The target is an ImmA/IrrE family metallo-endopeptidase from Phycisphaerae: MLTLWDLIEPVRRAWSAGRRPPAKPAPRVARAPKAGAARRSPTMQERYDAMVAEMLSAYGVKVRKWRKGSSGVARETRYSDGTVRRTLESPRPTGPMSAAIFLHEIGHHAIGFGVHSPRCLEEYHAWAFAVREMEARGLNVTEAVRRRVRRSLEYAVRKAVRRGLKHIPPELTPYV

The starting design is a 74-residue minibinder: QFSYDLESQRALFLESFSEFLDEFFDAFMFLKEMGIIVEDGEGDEPTEDDLEEMAYIDKRFDIYKAIYQELFLQ

The predicted pose of the binder on its target:
């Protein structure tokens, strides 16, 4: 007899596989491409690579790796000797979506970790940084990017509420 | 609840479990969109926050499974 649990088992199996840390991949060196001739108009990829170099330099951030998926992470590690290491992982910027995700991780370093509480408010400000930076650089904030921002903030609010958040910050009201 | 019987317990369970399944599928679809859960190969490494969310949901699954076994398989 087919039980309720038999019907959901394939989805839960995929869920359980995603929870496990991946096998350690061979390191991929994350570096800026070689500069083209300085006198020609830059390609879009050269514009993205220049943005990456500027953002990494401005905030003292190192890329730990370029991800294949559409997720990222920003991390600040403070060591006992007082040194601070700032890193990120994201897709490599090659278009509007990957640029937005990269700038979102830079945004965490730019706004400062824990400066905005709760965590969903920090996410709001990190995404606001990404959008402002794209606009300032003349990069296209596509409808797909705006939908990703909305989807991410809606999920962050739902997760915060599940974890006991009682008062949703006013900035996040549109995302309830 | 002034009257409490097995059929009432089953109905309350199914309503609560349905709401939980909505939460689960919301998290699953989000992590799939992010590339953490993929159908072929390995996805991106989950953050510590992602792992905490996944563990929370897994704990809720185990609770619902135990209640289901008590209410429907006894």
């Amino acid at each position: 007899m087919l039980t309720l649990w038999d019907l959901i088992e394939p989805v839960r199996r995929a869920w359980s596989a995603g929870r496990r840390p991946p096998a350690k991949p061979a390191p991929r060196v994350a570096r800026a491409p070689k500069a083209g001739a300085a006198r020609r108009s830059p390609t879009m990829q050269e514009r993205y690579d220049a943005m990456v170099a500027e953002m990494l330099s401005a905030y003292g951030v190192k890329v730990r790796k370029w991800r294949k998926g559409s997720s990222g992470v920003a991390r600040e590690t403070r060591y006992s000797d007082g040194t601070v290491r700032r890193t990120l992982e994201s897709p490599r910027p090659t278009g509007p979506m990957s640029a937005a995700i990269f700038l979102h991780e830079i945004g965490h370093h730019a706004i400062g970790f824990g400066v905005h509480s709760p965590r969903c408010l920090e996410e709001y400000h990190a995404w606001a940084f990404a959008v402002r930076e794209m606009e300032a650089r003349g990069l296209n904030v596509t409808e797909a990017v705006r939908r990703r921002v909305r989807r991410s903030l809606e999920y962050a609010v739902r997760k915060a509420v599940r974890r006991g958040l009682k008062h949703i910050p006013p900035e996040l009201t549109p995302y309830v | 609840q002034f009257s409490y019987d097995l059929e009432s317990q089953r109905a309350l369970f199914l309503e609560s479990f349905s709401e939980f399944l909505d939460e689960f599928f919301d998290a699953f679809m989000f992590l799939k969109e992010m590339g953490i859960i993929v159908e072929d190969g390995e996805g991106d490494e989950p953050t510590e926050d992602d792992l905490e969310e996944m563990a929370y949901i897994d704990k809720r699954f185990d609770i619902y499974k135990a209640i289901y076994q008590e209410l429907f398989l006894q």

The binder's two helices meet a hydrophobic target patch around Trp5 and Trp15 and a largely basic helix running from Arg148 to Arg163. The binder's connecting loop lies against the target loop spanning Arg67 to Ser71. All structures and binding changes are computational predictions, not measurements.

## Round 1: Glu33Tyr and Ile37Asn

Binder Glu33, in helix 1, forms a salt bridge with target Arg151, while Ile37, in the loop, rests on target Ala14 and Trp15. Predicted target engagement is greatly reduced relative to the starting design. No reliable pose emerges, and the loss of either charge pairing or hydrophobic cover could be responsible.

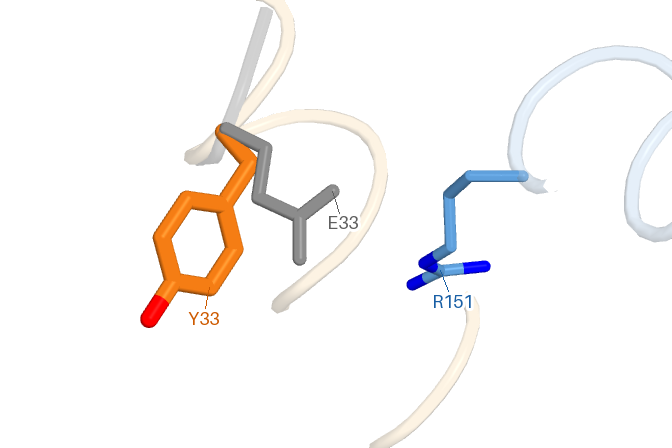
Glu33Tyr is overlaid on the earlier pose beside target Arg151, with the old side chain gray, the new one orange and target residues blue. Here and below, any dashes link polar atoms that lie close in one sampled model; some don't hold up in repeat predictions, and the text doesn't count them.

## Round 2: Ile63Glu

Binder Ile63, in helix 2, has no consistent target contact. With glutamate, the binder is predicted to hold the target less firmly, and its placement becomes uncertain. The contacts do not explain this, although isoleucine may support the binder's own fold.

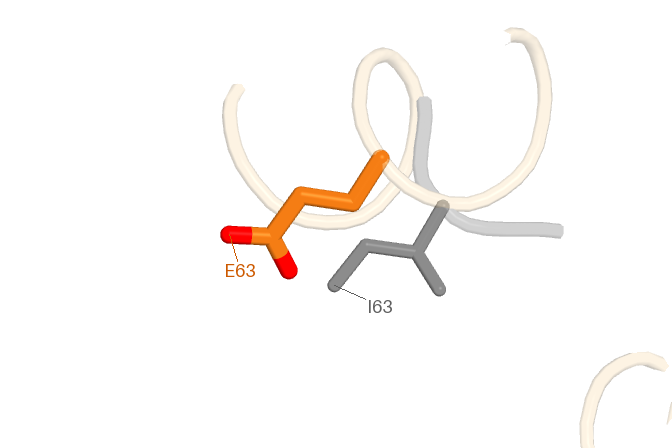
Ile63Glu is shown with no target residue near enough to draw.

## Round 3: Lys65Asn

Binder Lys65, in helix 2, lies against target Trp5. When asparagine is modeled here, the complex is strongly destabilized and lacks a dependable pose. Lysine's long aliphatic stem probably covers the indole ring in a way that short, polar asparagine cannot.

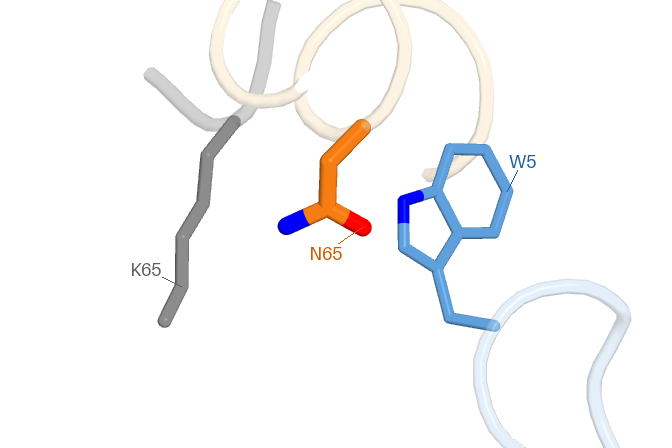
Lys65Asn is shown with target Trp5.

## Round 4: Phe28Gln and Glu45Leu

Binder Phe28, in helix 1, contacts target Val11, Ala14 and Trp15. In the binder loop, Glu45 touches target Pro22, makes a backbone hydrogen bond to Arg67 and sits near the like-charged Glu89. The predicted effect on binding is highly detrimental, and the pose is unresolved. Lost aromatic packing may outweigh any relief of repulsion, but the two effects cannot be separated.

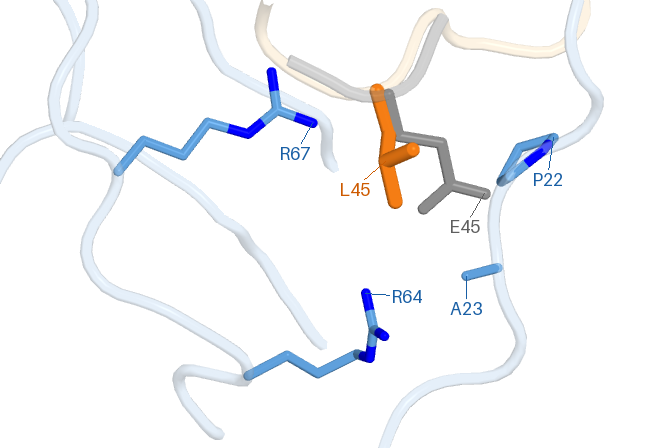
Glu45Leu is shown with target Pro22, Ala23, Arg64 and Arg67.

## Round 5: Glu52Asp

Binder Glu52, in helix 2, only grazes target Arg163. The modeled interface is about as good as that of the running best, and the mutation is not kept. Aspartate makes the same marginal contact, suggesting that side-chain length matters little here.

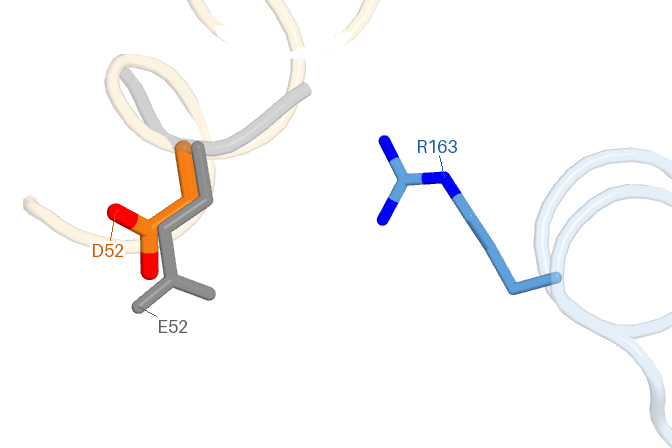
Glu52Asp is shown with target Arg163.

## Round 6: Ile37Met and Glu53His

Binder Ile37 covers target Ala14 and Trp15. Binder Glu53, in helix 2, hydrogen-bonds to target Tyr155, lies along Lys159 and forms salt bridges with Arg162 and Arg163. Predicted affinity falls sharply, leaving no trustworthy pose. Mostly neutral histidine is unlikely to sustain those salt bridges, and flexible methionine may also fit less well.

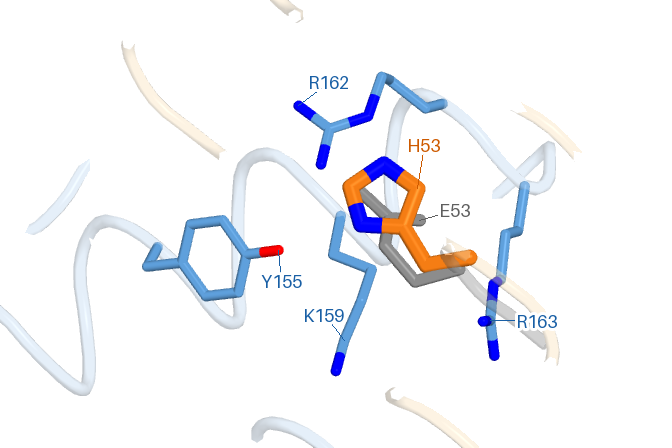
Glu53His is overlaid on the earlier pose with target Tyr155, Lys159, Arg162 and Arg163.

## Round 7: Asp58Gln

Binder Asp58, in helix 2, hydrogen-bonds to target Trp15 and pairs with Arg19. Predicted engagement improves, and this variant becomes the running best.

The pose shifts, with Gln58 touching target Thr3 and Leu4 and hydrogen-bonding to the Leu4 backbone. Binder Phe20 gains target Leu4, binder Phe24 trades Val11 for Leu4 and Trp5, and binder Phe17 loses both of those residues. The longer, neutral amide may favor this arrangement.

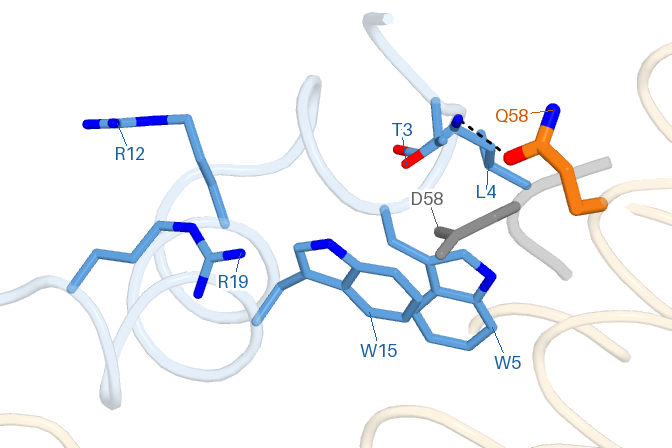
Asp58Gln is shown with target Thr3, Leu4, Trp5, Arg12, Trp15 and Arg19.

## Round 8: Phe20Tyr

Binder Phe20, in helix 1, now rests on target Leu4. With tyrosine, the binder is predicted to hold the target about as firmly, and phenylalanine stays. Tyr20 only brushes Leu4, so close packing here appears dispensable.

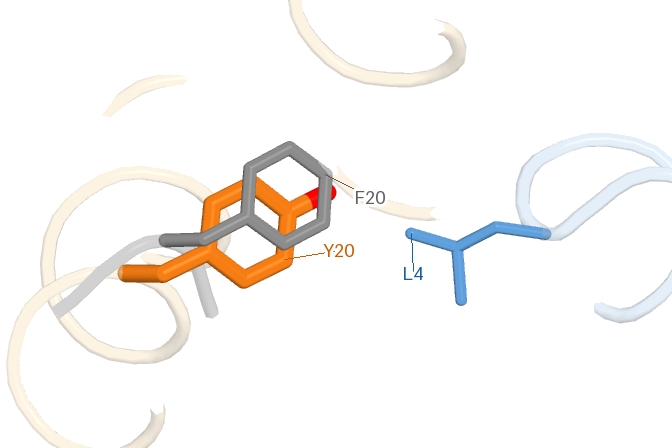
Phe20Tyr is shown with target Leu4.

## Round 9: Phe25Ile and Glu33Gln

Binder Phe25, in helix 1, has no persistent target contact in this pose, while Glu33 pairs with target Arg151. The modeled complex is greatly destabilized.

Ile25 also makes no stable contact, and Gln33 replaces the salt bridge with a hydrogen bond. The binder moves, losing contacts from its Ala27, Ile36 and Asp44 to target Tyr155, Ser71 and Lys68, respectively. Weaker charge attraction or altered internal packing could be the cause.

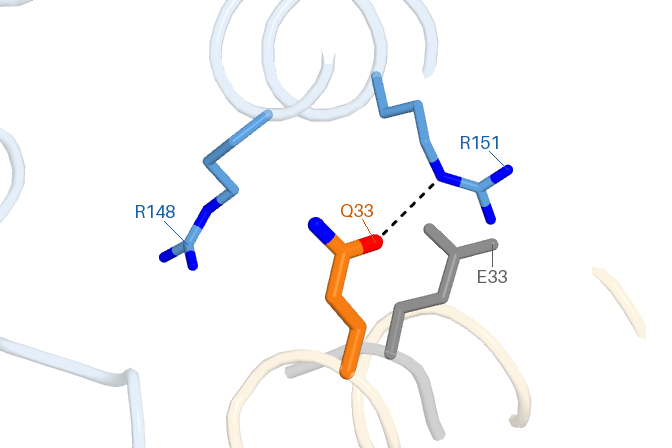
Glu33Gln is shown with target Arg148 and Arg151.

## Round 10: Phe25Asn and Glu53Ala

Binder Phe25 lacks a steady target partner, whereas Glu53 engages target Tyr155, Lys159, Arg162 and Arg163. The computed effect on binding is strongly detrimental, with no clear pose. Alanine cannot reproduce glutamate's polar network, a plausible cause, although asparagine may also weaken helix 1.

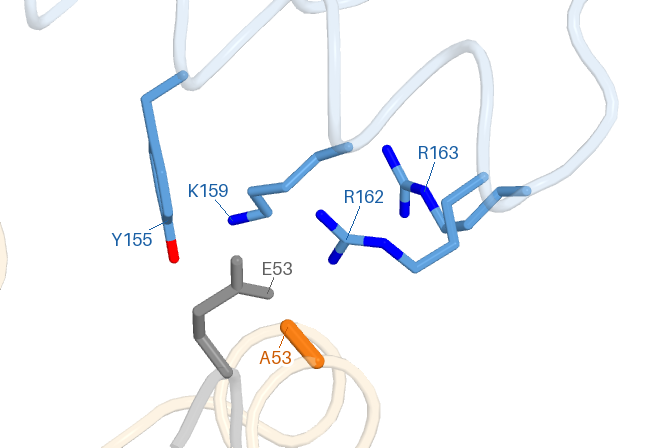
Glu53Ala is shown with target Tyr155, Lys159, Arg162 and Arg163.

## Round 11: Phe30Asp and Met54Leu

Binder Phe30, in helix 1, lies against target Arg151, Ser152 and Tyr155. Binder Met54, in helix 2, contacts target Trp5 and Trp15, with a backbone hydrogen bond to Trp5. The predicted interface is far worse than that of the running best, and its geometry is uncertain. Aspartate probably cannot replace the ring's broad packing surface, even beside an arginine, but leucine may contribute too.

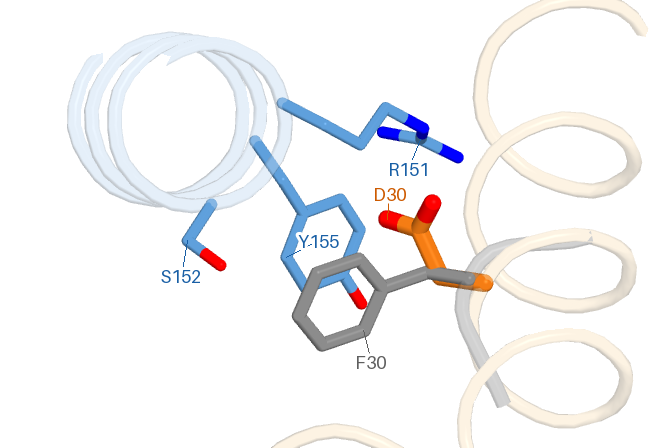
Phe30Asp is overlaid on the earlier pose with target Arg151, Ser152 and Tyr155.

## Round 12: Glu23Gln and Phe24Met

In binder helix 1, Glu23 touches target Arg162, and Phe24 contacts target Leu4, Trp5 and Ile8. Predicted affinity stays about where it was, and neither mutation is kept.

Gln23 retains its contact, Met24 only skims Leu4 and Trp5, and binder Phe20 leaves Leu4. New contacts from the binder loop to target Arg13 and Gly18 may compensate.

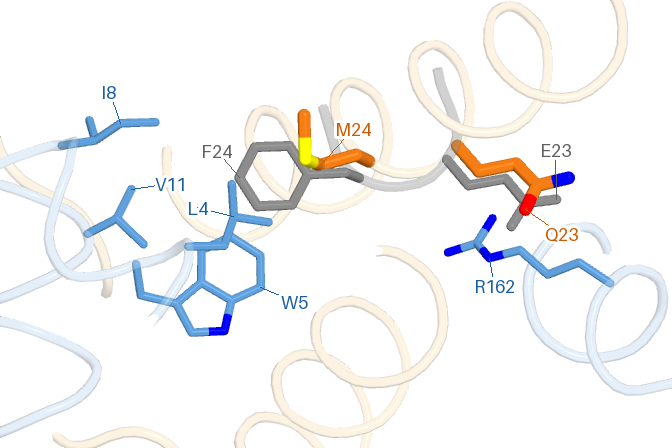
Phe24Met and Glu23Gln are shown with target Leu4, Trp5, Ile8, Val11 and Arg162.

## Round 13: Thr47Glu

Thr47, in the binder loop, sits against target Val73. Predicted engagement is reduced relative to the running best. Glu47 keeps that contact and gains a salt bridge to target Arg119, but also approaches target Glu123. Binder Phe17 and Phe24 shift back toward their starting contacts. Repulsion or this movement may outweigh the new bridge.

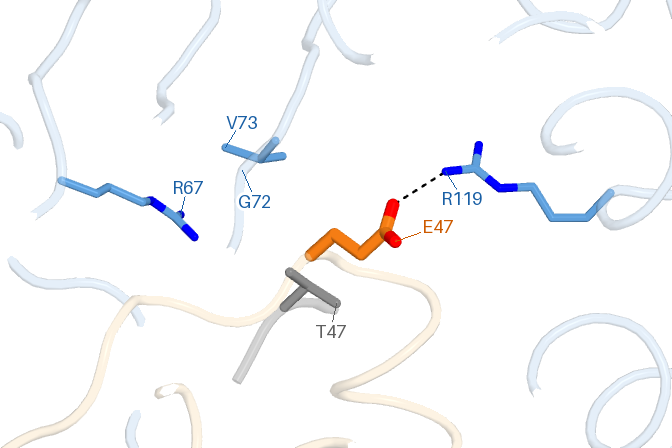
Thr47Glu is shown with target Arg67, Gly72, Val73 and Arg119.

## Round 14: Phe30Trp and Glu53Ser

Binder Phe30 and Glu53 both meet target Tyr155 and its basic neighbors. With these mutations, the binder is predicted to hold the target far less firmly and cannot be placed reliably. Tryptophan may be too bulky, and serine lacks the reach and charge to bridge target Arg162 and Arg163.

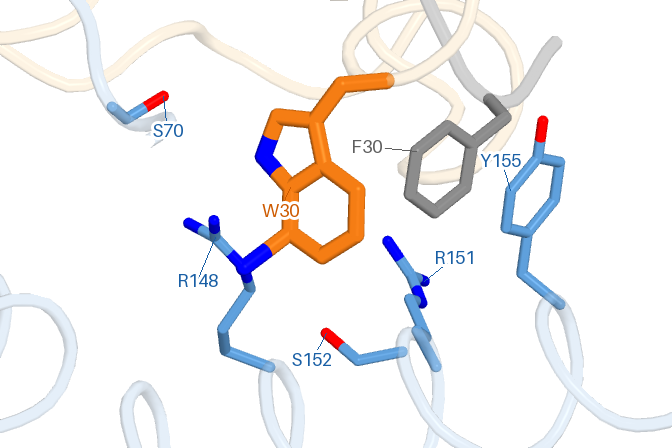
Phe30Trp is shown with target Ser70, Arg148, Arg151, Ser152 and Tyr155.

## Round 15: Ala55Asp and Ile57Phe

In binder helix 2, Ala55 makes no regular target contact, and Ile57 touches target Trp5. The modeled complex is stabilized, and both mutations join Gln58 in the running best.

Asp55 finds no steady partner, while Phe57 lies against target Arg162. Binder Glu52 gains a salt bridge to target Arg163, although binder Asp26 loses one to Arg162. Aromatic packing against arginine and extra negative charge could both help, but neither is isolated.

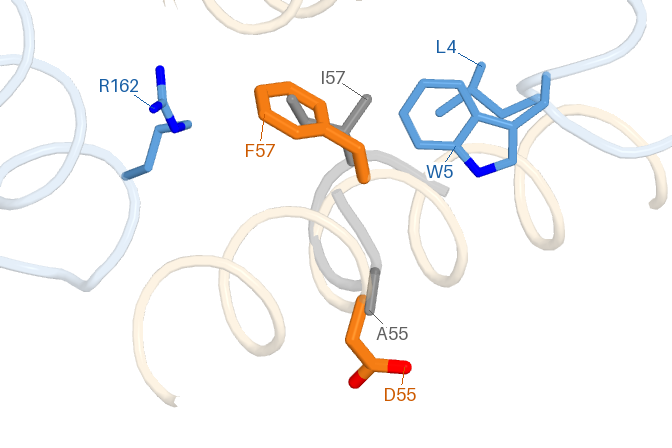
Ile57Phe and Ala55Asp are shown with target Leu4, Trp5 and Arg162.

## Round 16: Asp22Ser

Binder Asp22, in helix 1, has no sustained target contact. The predicted effect on binding is essentially neutral, and aspartate stays. Serine also lacks a partner, consistent with a position outside the interface.

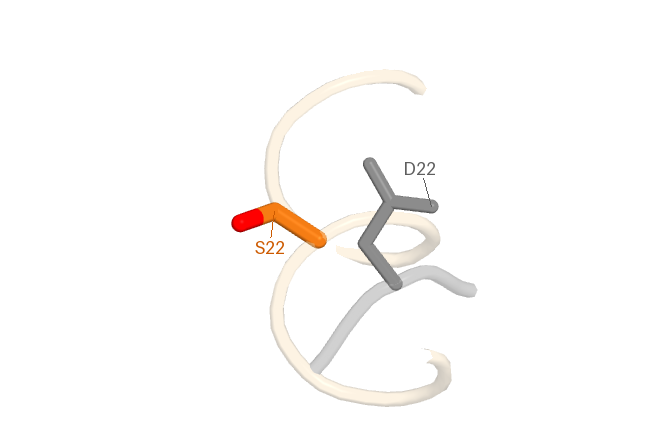
Asp22Ser is shown with no target residue near enough to draw.

## Round 17: Asp44Thr

Asp44, in the binder loop, nestles against target Arg67, Gly69 and Ser71, hydrogen-bonding to the Gly69 and Ser71 backbones and the Ser71 side chain. The predicted interface is far worse than that of the running best.

Thr44 retains only the Gly69 contacts, and binder Asp26 and Phe30 lose contacts with target Arg151. Branched, neutral threonine apparently cannot replace the carboxylate as a loop anchor.

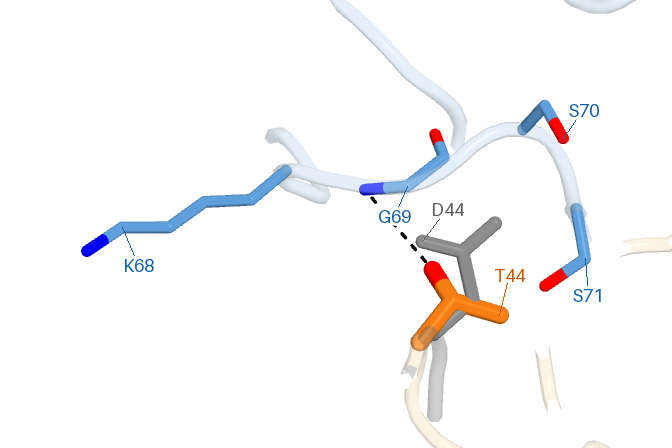
Asp44Thr is shown with target Lys68, Gly69, Ser70 and Ser71, with the old binder overlaid on the new pose.

## Round 18: Met34Leu and Gln58Asp

Binder Met34, ending helix 1, makes backbone hydrogen bonds with target Ser70 and Ser71 and rests against Ser71. Binder Gln58 hydrogen-bonds to the target Leu4 backbone. Predicted affinity rises, and both mutations are kept.

Leu34 preserves methionine's contacts, while the restored Asp58 pairs with target Arg12 and Arg19 and hydrogen-bonds to Trp15. The pose shifts, bringing binder Phe17 onto target Leu4, Trp5 and Ile8. Since glutamine is favored in round 7, either the preference at position 58 depends on its neighbors or Leu34 supplies the gain.

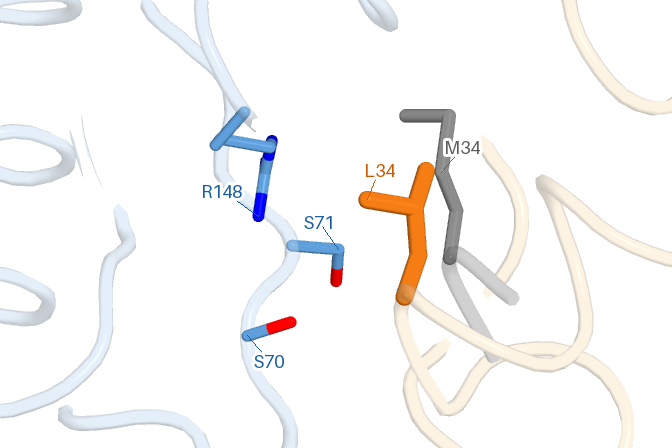
Met34Leu is shown with target Ser70, Ser71 and Arg148.

## The overall best design

The best design comes from round 18: QFSYDLESQRALFLESFSEFLDEFFDAFMFLKELGIIVEDGEGDEPTEDDLEEMDYFDKRFDIYKAIYQELFLQ

It differs from the start by Met34Leu, Ala55Asp and Ile57Phe. Its predicted binding is far better, and its interface is modeled with confidence.

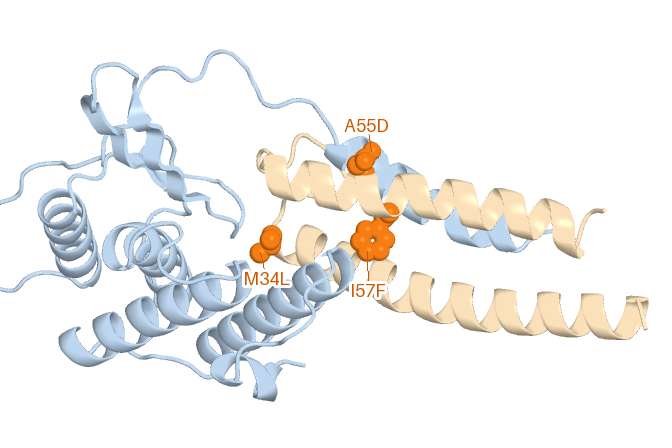
The final complex is shown with the target pale blue, the binder pale orange and side chains differing from the start as orange spheres.

## What this target wants

The predictions favor hydrophobic cover over the target's Trp5 and Trp15 patch, supplied by binder Phe17, Phe24, Phe28, Ile37, Met54, Phe61 and the stem of Lys65. Along the target's basic helix, they favor acids, notably binder Glu53, alongside aromatic rings at positions 30 and 57. At the target loop, they favor binder Asp44 as a hydrogen-bonding anchor, with backbone pairing at position 34. Binder position 58 accommodates aspartate or glutamine in different poses.

Single mutations argue most clearly against threonine at 44 and asparagine at 65, and less strongly against glutamate at 47 or 63. The predictions also disfavor replacing binder Phe25, Phe28, Phe30, Glu33, Ile37 or Glu53, although that evidence comes entirely from paired mutations.